Q: The target is a bacterial dUTP diphosphatase, an enzyme that hydrolyses dUTP. Its sequence is: MKILVKRINQAARLPVYNHPGDAGLDLFSCQAMTIDPGETAAVPTGLQLAIPFGYAGLVWDKSGLALQGIHRLAGVVDAGYRGEVKIVLTNLSQTPFVITSGMKIAQLLIQPVEIPEPVEVETLDETRRGEAGFGSTGLF

The starting design is a 77-residue minibinder: QDDPSIPFDSEVAFRVAMRALRLARGASPRVREAVRRLVKLLQRAYNEGDERAYRRYARAVLEAERPEALARFYRRQ

Computed backbone of the complex, before any changes:
């Protein structure tokens, strides 16, 4: 499978798998910018993608940045989306987060997705789980 | 005075920004905010290819011994 990539900024870096077996392609900032504590920003990649129909791009945070309190928001890239891919990051830390051009800021997974027709019903079948959720099985 | 020119380079821009913010740690909230704003001017100059403004901001950071000097520099911009 191939995804087509167009660079729209000279500073853009192509997505790349860094290590064998990685689930996600590294994504990079094409700009220098700072996200202040408590701020949310869209970081430009300088890339447009053509993801095949039947797939979605899933933007995920990187564990090292997450540990520093930098968290990804949103991140579903539809197969028909042709705009610039931007990485939405929020800074949950007390320290300004500095980004420079060419810096790794996220990763991209290419995920097969089902496109179901939602069908409204008045009742659902019973299951063992039922309406239980949110830690209903306890902590142990 | 150690370096007659400051490279126009993204890793140098990153290190200069980090130096400014580290210098401002422990400063008053107003001084810390001014330094954050100066870092954003530096980054904007870098992104726009304005090498003269970039070097002016970067030199101010590299020459400063106290964050108050950076805050005063920012207010003149």
């Amino acid at each position: 499978m191939k995804i087509l990539v167009k660079r729209i900024n000279q500073a853009a870096r192509l997505p790349v798998y860094n290590h064998p077996g990685d689930a996600g392609l590294d994504l990079f900032s094409c700009q220098a910018m700072t996200i202040d504590p408590g701020e949310t920003a869209a970081v430009p990649t300088g890339l447009q993608l053509a993801i095949p129909f039947g797939y979605a791009g899933l933007v995920w945070d990187k564990s090292g940045l997450a540990l520093q309190g930098i968290h990804r928001l949103a991140g579903v890239v539809d197969a028909g989306y042709r705009g610039e891919v931007k990485i939405v990051l929020t800074n949950l830390s007390q320290t300004p987060f500095v980004i420079t051009s060419g810096m790794k800021i996220a990763q991209l997974l290419i995920q097969p997705v089902e496109i179901p027709e939602p069908v409204e019903v008045e009742t659902l079948d019973e299951t063992r789980r039922g309406e239980a959720g949110f830690g209903s099985t306890g902590l142990f | 005075q150690d370096d007659p020119s400051i490279p126009f380079d993204s890793e140098v821009a990153f290190r200069v920004a980090m130096r400014a913010l580290r210098l401002a740690r422990g400063a008053s909230p107003r001084v810390r905010e001014a330094v954050r704003r100066l870092v954003k001017l530096l980054q904007r100059a870098y992104n726009e290819g304005d090498e003269r403004a970039y070097r002016r901001y970067a030199r101010a950071v590299l020459e400063a011994e106290r964050p108050e000097a950076l805050a005063r520099f920012y207010r003149r911009q």

Where does it sit?

A: Its first two helices lie against strands and loops of the target, around Q31 to E39 and P96 to M103. All structures and binding outcomes here are computed, not measured. Each design is compared with its parent, the best design so far.

Q: Binder V39, in helix 2, only grazes target T34. Does V39L favour binding or disfavour it?

A: It strongly disfavours it in the prediction, so valine stays. No reliable pose emerges. Leucine may be too long for the space beside target T34.

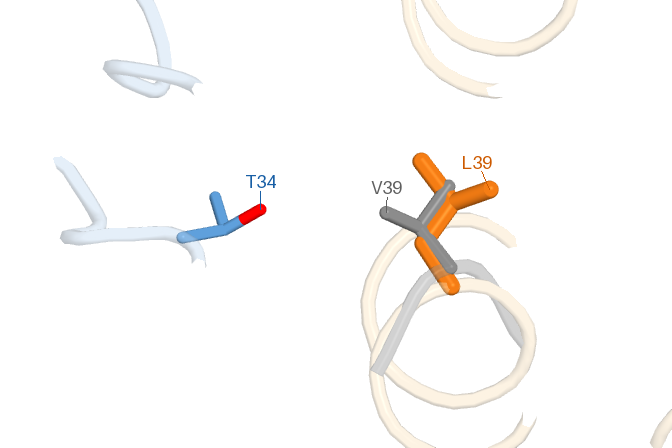
V39L laid onto the parent's pose near target T34, with the old side chain gray, the new one orange and target residues blue. Only one of the repeated predictions is pictured each time, with dashes for its possible hydrogen bonds; the text follows the consensus of the predictions, so the two can differ.

Q: In helix 2, binder R36 and K40 form salt bridges with target D36, and R36 also rests against target P96. Does R36E/K40R gain or lose affinity?

A: It loses much of its predicted affinity and is dropped, with no dependable pose. Glutamate near target D36 could be repelled, though the two substitutions are not tested separately.

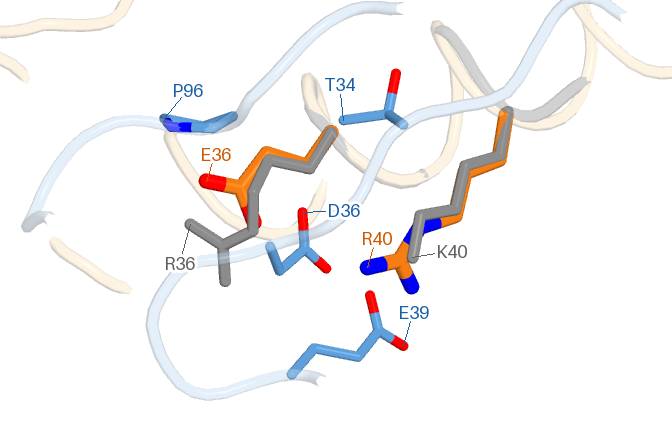
R36E/K40R laid onto the parent's pose, with target T34, D36, E39 and P96.

Q: Binder F14, in helix 1, lies against target V98, T100 and M103. What's the binding outcome of F14Y?

A: A predicted improvement, and this becomes the parent. Tyrosine meets the same residues, preserving the aromatic packing. Its hydroxyl may suit a partly exposed patch, but no new contact explains the gain.

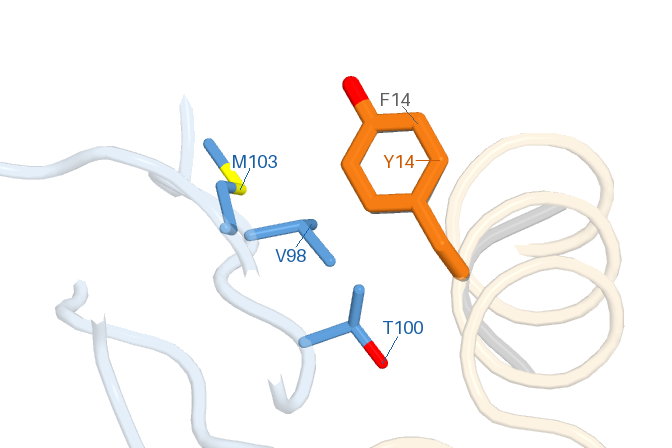
F14Y with target V98, T100 and M103.

Q: Binder A17, in helix 1, brushes target V98. Binder N47, in helix 2, contacts target Q31 and A32 and hydrogen-bonds to the A32 backbone. Does A17K/N47V favour binding or disfavour it?

A: It is predicted to disfavour it heavily, and the parent stands. The binder cannot be placed with confidence. Valine's side chain cannot hydrogen-bond, and lysine may crowd the interface; either could be responsible.

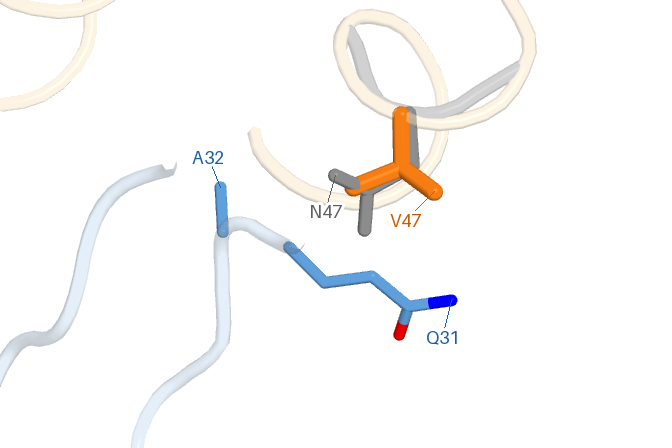
N47V laid onto the parent's pose, with target Q31 and A32.

Q: In this parent, binder R36 leans on target P96 without a steady salt bridge. What's the outcome of R36A?

A: A large reduction in predicted binding, so arginine stays. The pose is uncertain. Alanine probably cannot reach the proline ring, and it removes a positive charge near target D36.

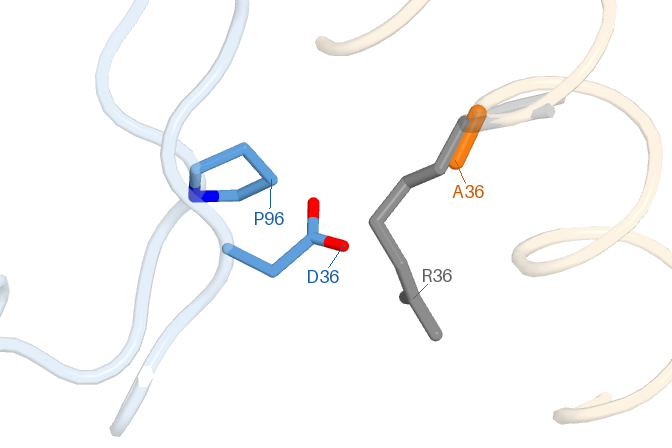
R36A with target D36 and P96.

Q: Binder P4 sits in a loop, with no lasting target contact. Does P4R favour binding or disfavour it?

A: Neither, it seems from the prediction, and it is not kept. Arginine finds no steady partner either, probably being too far away. Binder Y14 loses its contact with target M103 at no apparent cost.

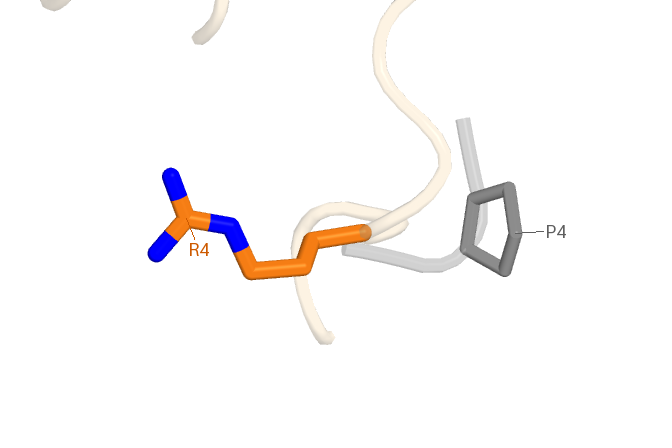
P4R with the old binder laid onto the new pose and no target residue close enough to draw.

Q: Binder A13, in helix 1, just reaches target T100. Explain whether A13I gains or loses affinity compared with the parent.

A: It gains predicted affinity and is carried forward with F14Y. Isoleucine lightly touches target A32 and T100, while binder Y14 loses contact with target M103. The larger hydrophobic side chain may fill a gap, though such faint contacts are thin evidence.

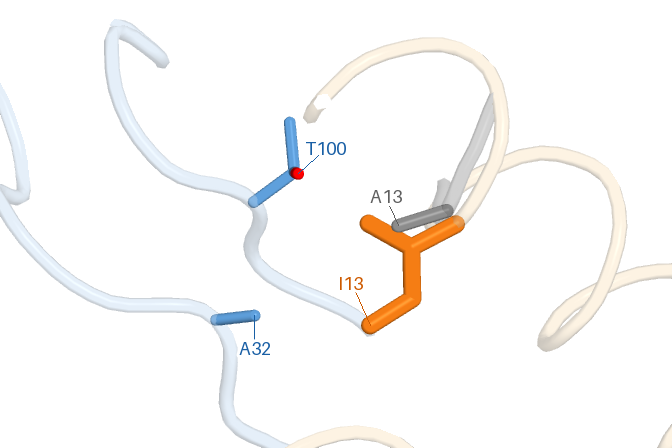
A13I with target A32 and T100.

Q: Binder Q43, in helix 2, packs against target A32 and M33, and hydrogen-bonds to the backbone of target M33 and T34 and to the T34 side chain. What does Q43H do to binding?

A: It reduces predicted binding and is set aside. Histidine contacts all these residues and still bonds to the T34 side chain, but the backbone bonds from this position disappear. Binder K40 gains one to target T34, apparently too little compensation. A ring probably cannot match the way glutamine's amide pairs with a strand edge.

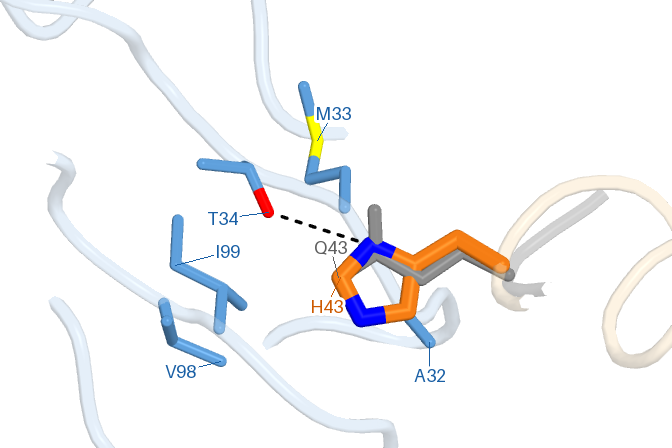
Q43H with target A32, M33, T34, V98 and I99.

Q: Binder L21, in helix 1, sits against target P96, while binder N47 touches target Q31 and bonds to the backbone of target A32. Does L21M/N47M favour binding or disfavour it?

A: It disfavours it sharply in the model, and neither substitution is kept. There is no trustworthy pose. Losing the asparagine's hydrogen bond is a plausible cause, as with N47V, but L21M may contribute.

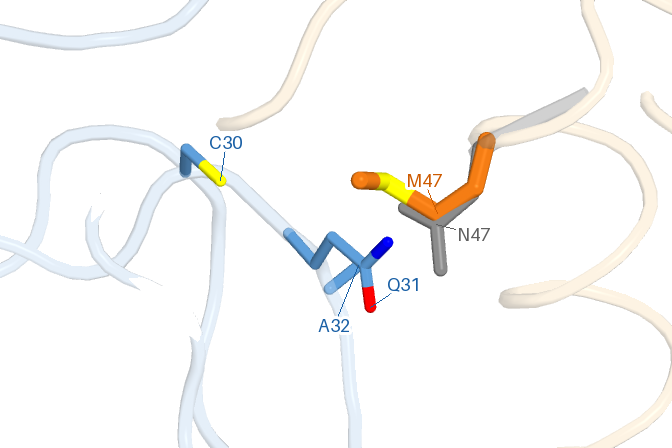
N47M laid onto the parent's pose, with target C30, Q31 and A32.

Q: Binder M18, in helix 1, contacts target V98, and binder Q43 bonds to target M33 and T34. Does M18W/Q43F gain or lose affinity?

A: It loses a great deal of computed affinity, leaving the parent in place. No convincing pose is found. Both replacements are bulky, and phenylalanine cannot make the amide's hydrogen bonds, so crowding, lost bonds or both may be at work.

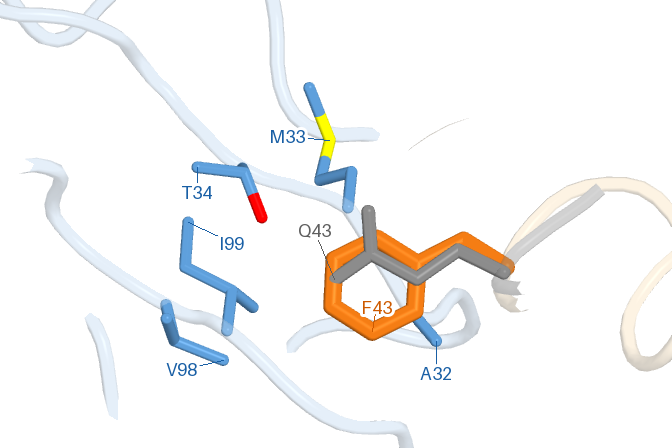
Q43F laid onto the parent's pose, with target A32, M33, T34, V98 and I99.

Q: Binder S10, in helix 1, touches target T100 and S101, bonding through its own backbone to T100 and also to the backbone of S101. Binder R25, in a loop, has no steady contact. What's the outcome of S10P/R25E?

A: An improvement in predicted binding, and both pass into the parent. Binder P10 keeps the backbone bond to target T100 and the packing against target S101, giving up the other contacts, while binder E25 finds no partner. The contacts don't explain the gain. Proline might stiffen the start of the helix, or the charge change might help.

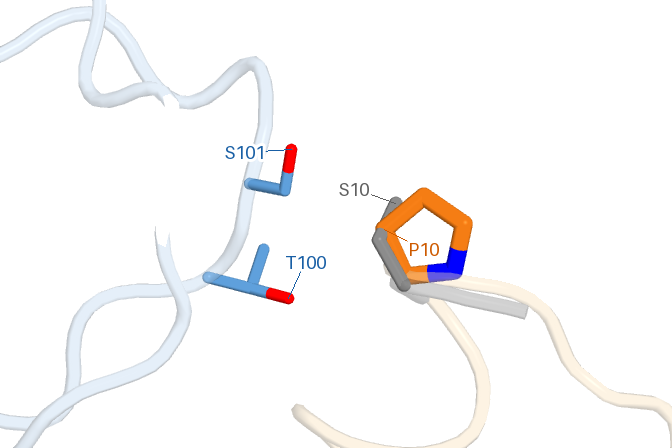
S10P with target T100 and S101.

Q: Binder I13 skims target A32 and T100. Does I13M favour binding or disfavour it?

A: The prediction disfavours it, so isoleucine remains. Methionine packs more firmly against target A32, but ordering its flexible side chain may cost more than that contact returns.

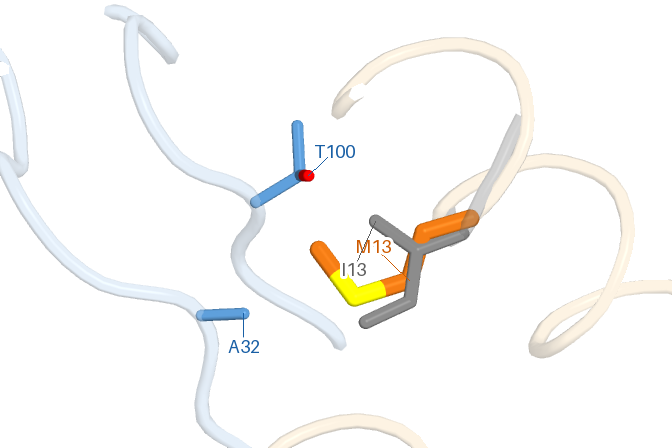
I13M with target A32 and T100.

Q: With binder I13 near target A32 and T100, and binder Q43 bonded to target M33 and T34, explain whether I13M/Q43H gains or loses affinity.

A: It loses predicted affinity by a wide margin and is discarded. Methionine lies against target A32 and T100. Histidine contacts target A32, M33 and T34 and bonds to the backbone and side chain of T34, but not to M33. Each substitution is unfavourable alone, and their costs seem to accumulate.

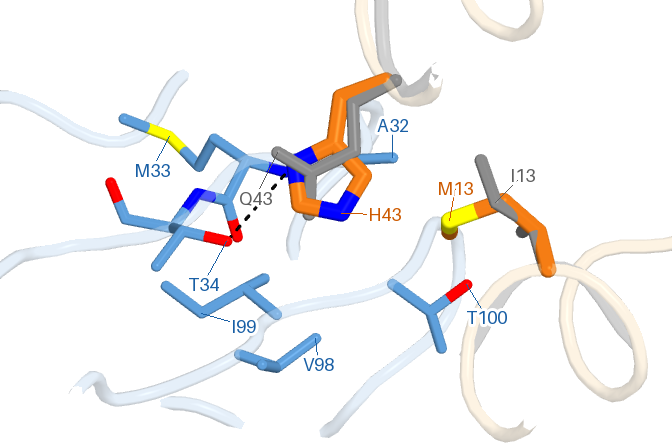
I13M/Q43H with target A32, M33, T34, V98, I99 and T100.

Q: Binder Q43 combines its hydrogen bonds with packing against target A32 and M33. What's the binding outcome of Q43L?

A: A steep predicted reduction, so glutamine stays. Leucine keeps the packing and loses the bonds, which suggests that the bonds matter most. The binder also seems to shift: its A17 and R36 gain packing against target V98 and P37 respectively, its P10 leaves target T100 and S101, and its N47 leaves target Q31.

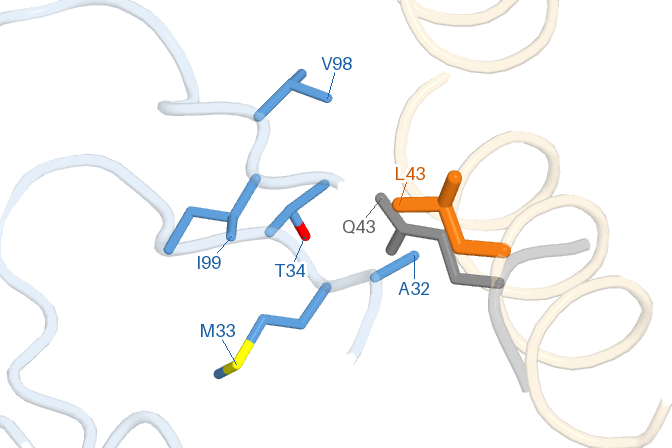
Q43L with target A32, M33, T34, V98 and I99.

Q: Binder A17 makes only glancing contact with target V98. Does A17Q favour binding or disfavour it?

A: It greatly disfavours modelled binding, and alanine is retained. No pose is reliable. The position probably has little room for a long side chain, which would also fit the A17K/N47V result.

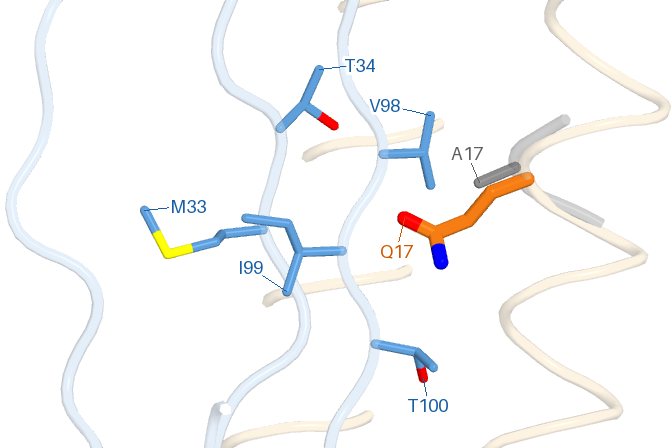
A17Q with target M33, T34, V98, I99 and T100.

Q: Binder E48, in helix 2, has no consistent target contact. Does E48R gain or lose affinity?

A: Neither; predicted affinity is about the same, and the parent is unchanged. Arginine also makes no steady contact, which probably explains why reversing the charge matters so little.

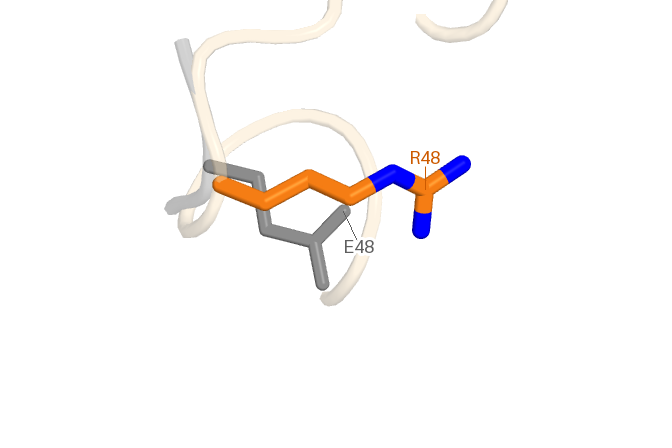
E48R, with no target residue close enough to draw.

Q: Which design is best overall?

A: The one carrying S10P/A13I/F14Y/R25E. It is predicted to bind far better than the start, with a confidently modelled interface. Its sequence is: QDDPSIPFDPEVIYRVAMRALRLAEGASPRVREAVRRLVKLLQRAYNEGDERAYRRYARAVLEAERPEALARFYRRQ

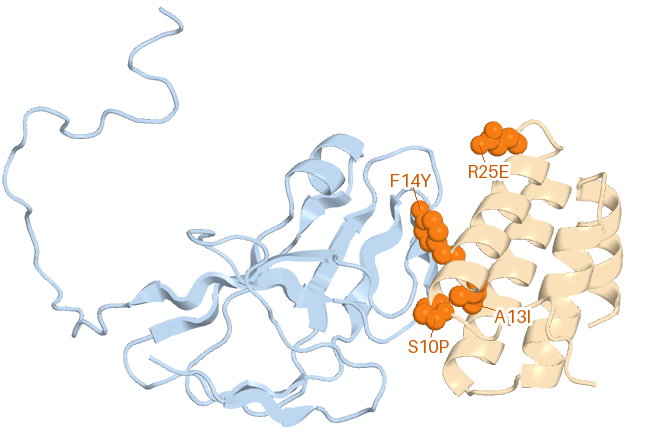
The whole final complex, with the target pale blue, the binder pale orange and the side chains that differ from the start as orange spheres.

Q: What does this target want from a binder?

A: The predictions favour hydrogen bonds from helix 2 alongside packing from helix 1. The clearest preference is glutamine at binder position 43, whose amide bonds to target M33 and T34. Around it, binder N47 bonds to the backbone of target A32, binder K40 pairs with target D36, and the long side chain of binder R36 reaches target P96.

On helix 1, they favour tyrosine at 14, against target V98 and T100, and isoleucine at 13 over alanine or methionine. Binder M18 and L21 supply hydrophobic contact with target V98 and P96, although these, like binder K40 and N47, are never changed alone. Proline at binder position 10 is favoured together with R25E, so neither gets sole credit.

They disfavour replacing the amide at binder position 43, shortening the binder's R36 and, probably, putting an acid near target D36. They also disfavour the larger side chains tried at binder A17 and V39, where a light contact need not mean spare room.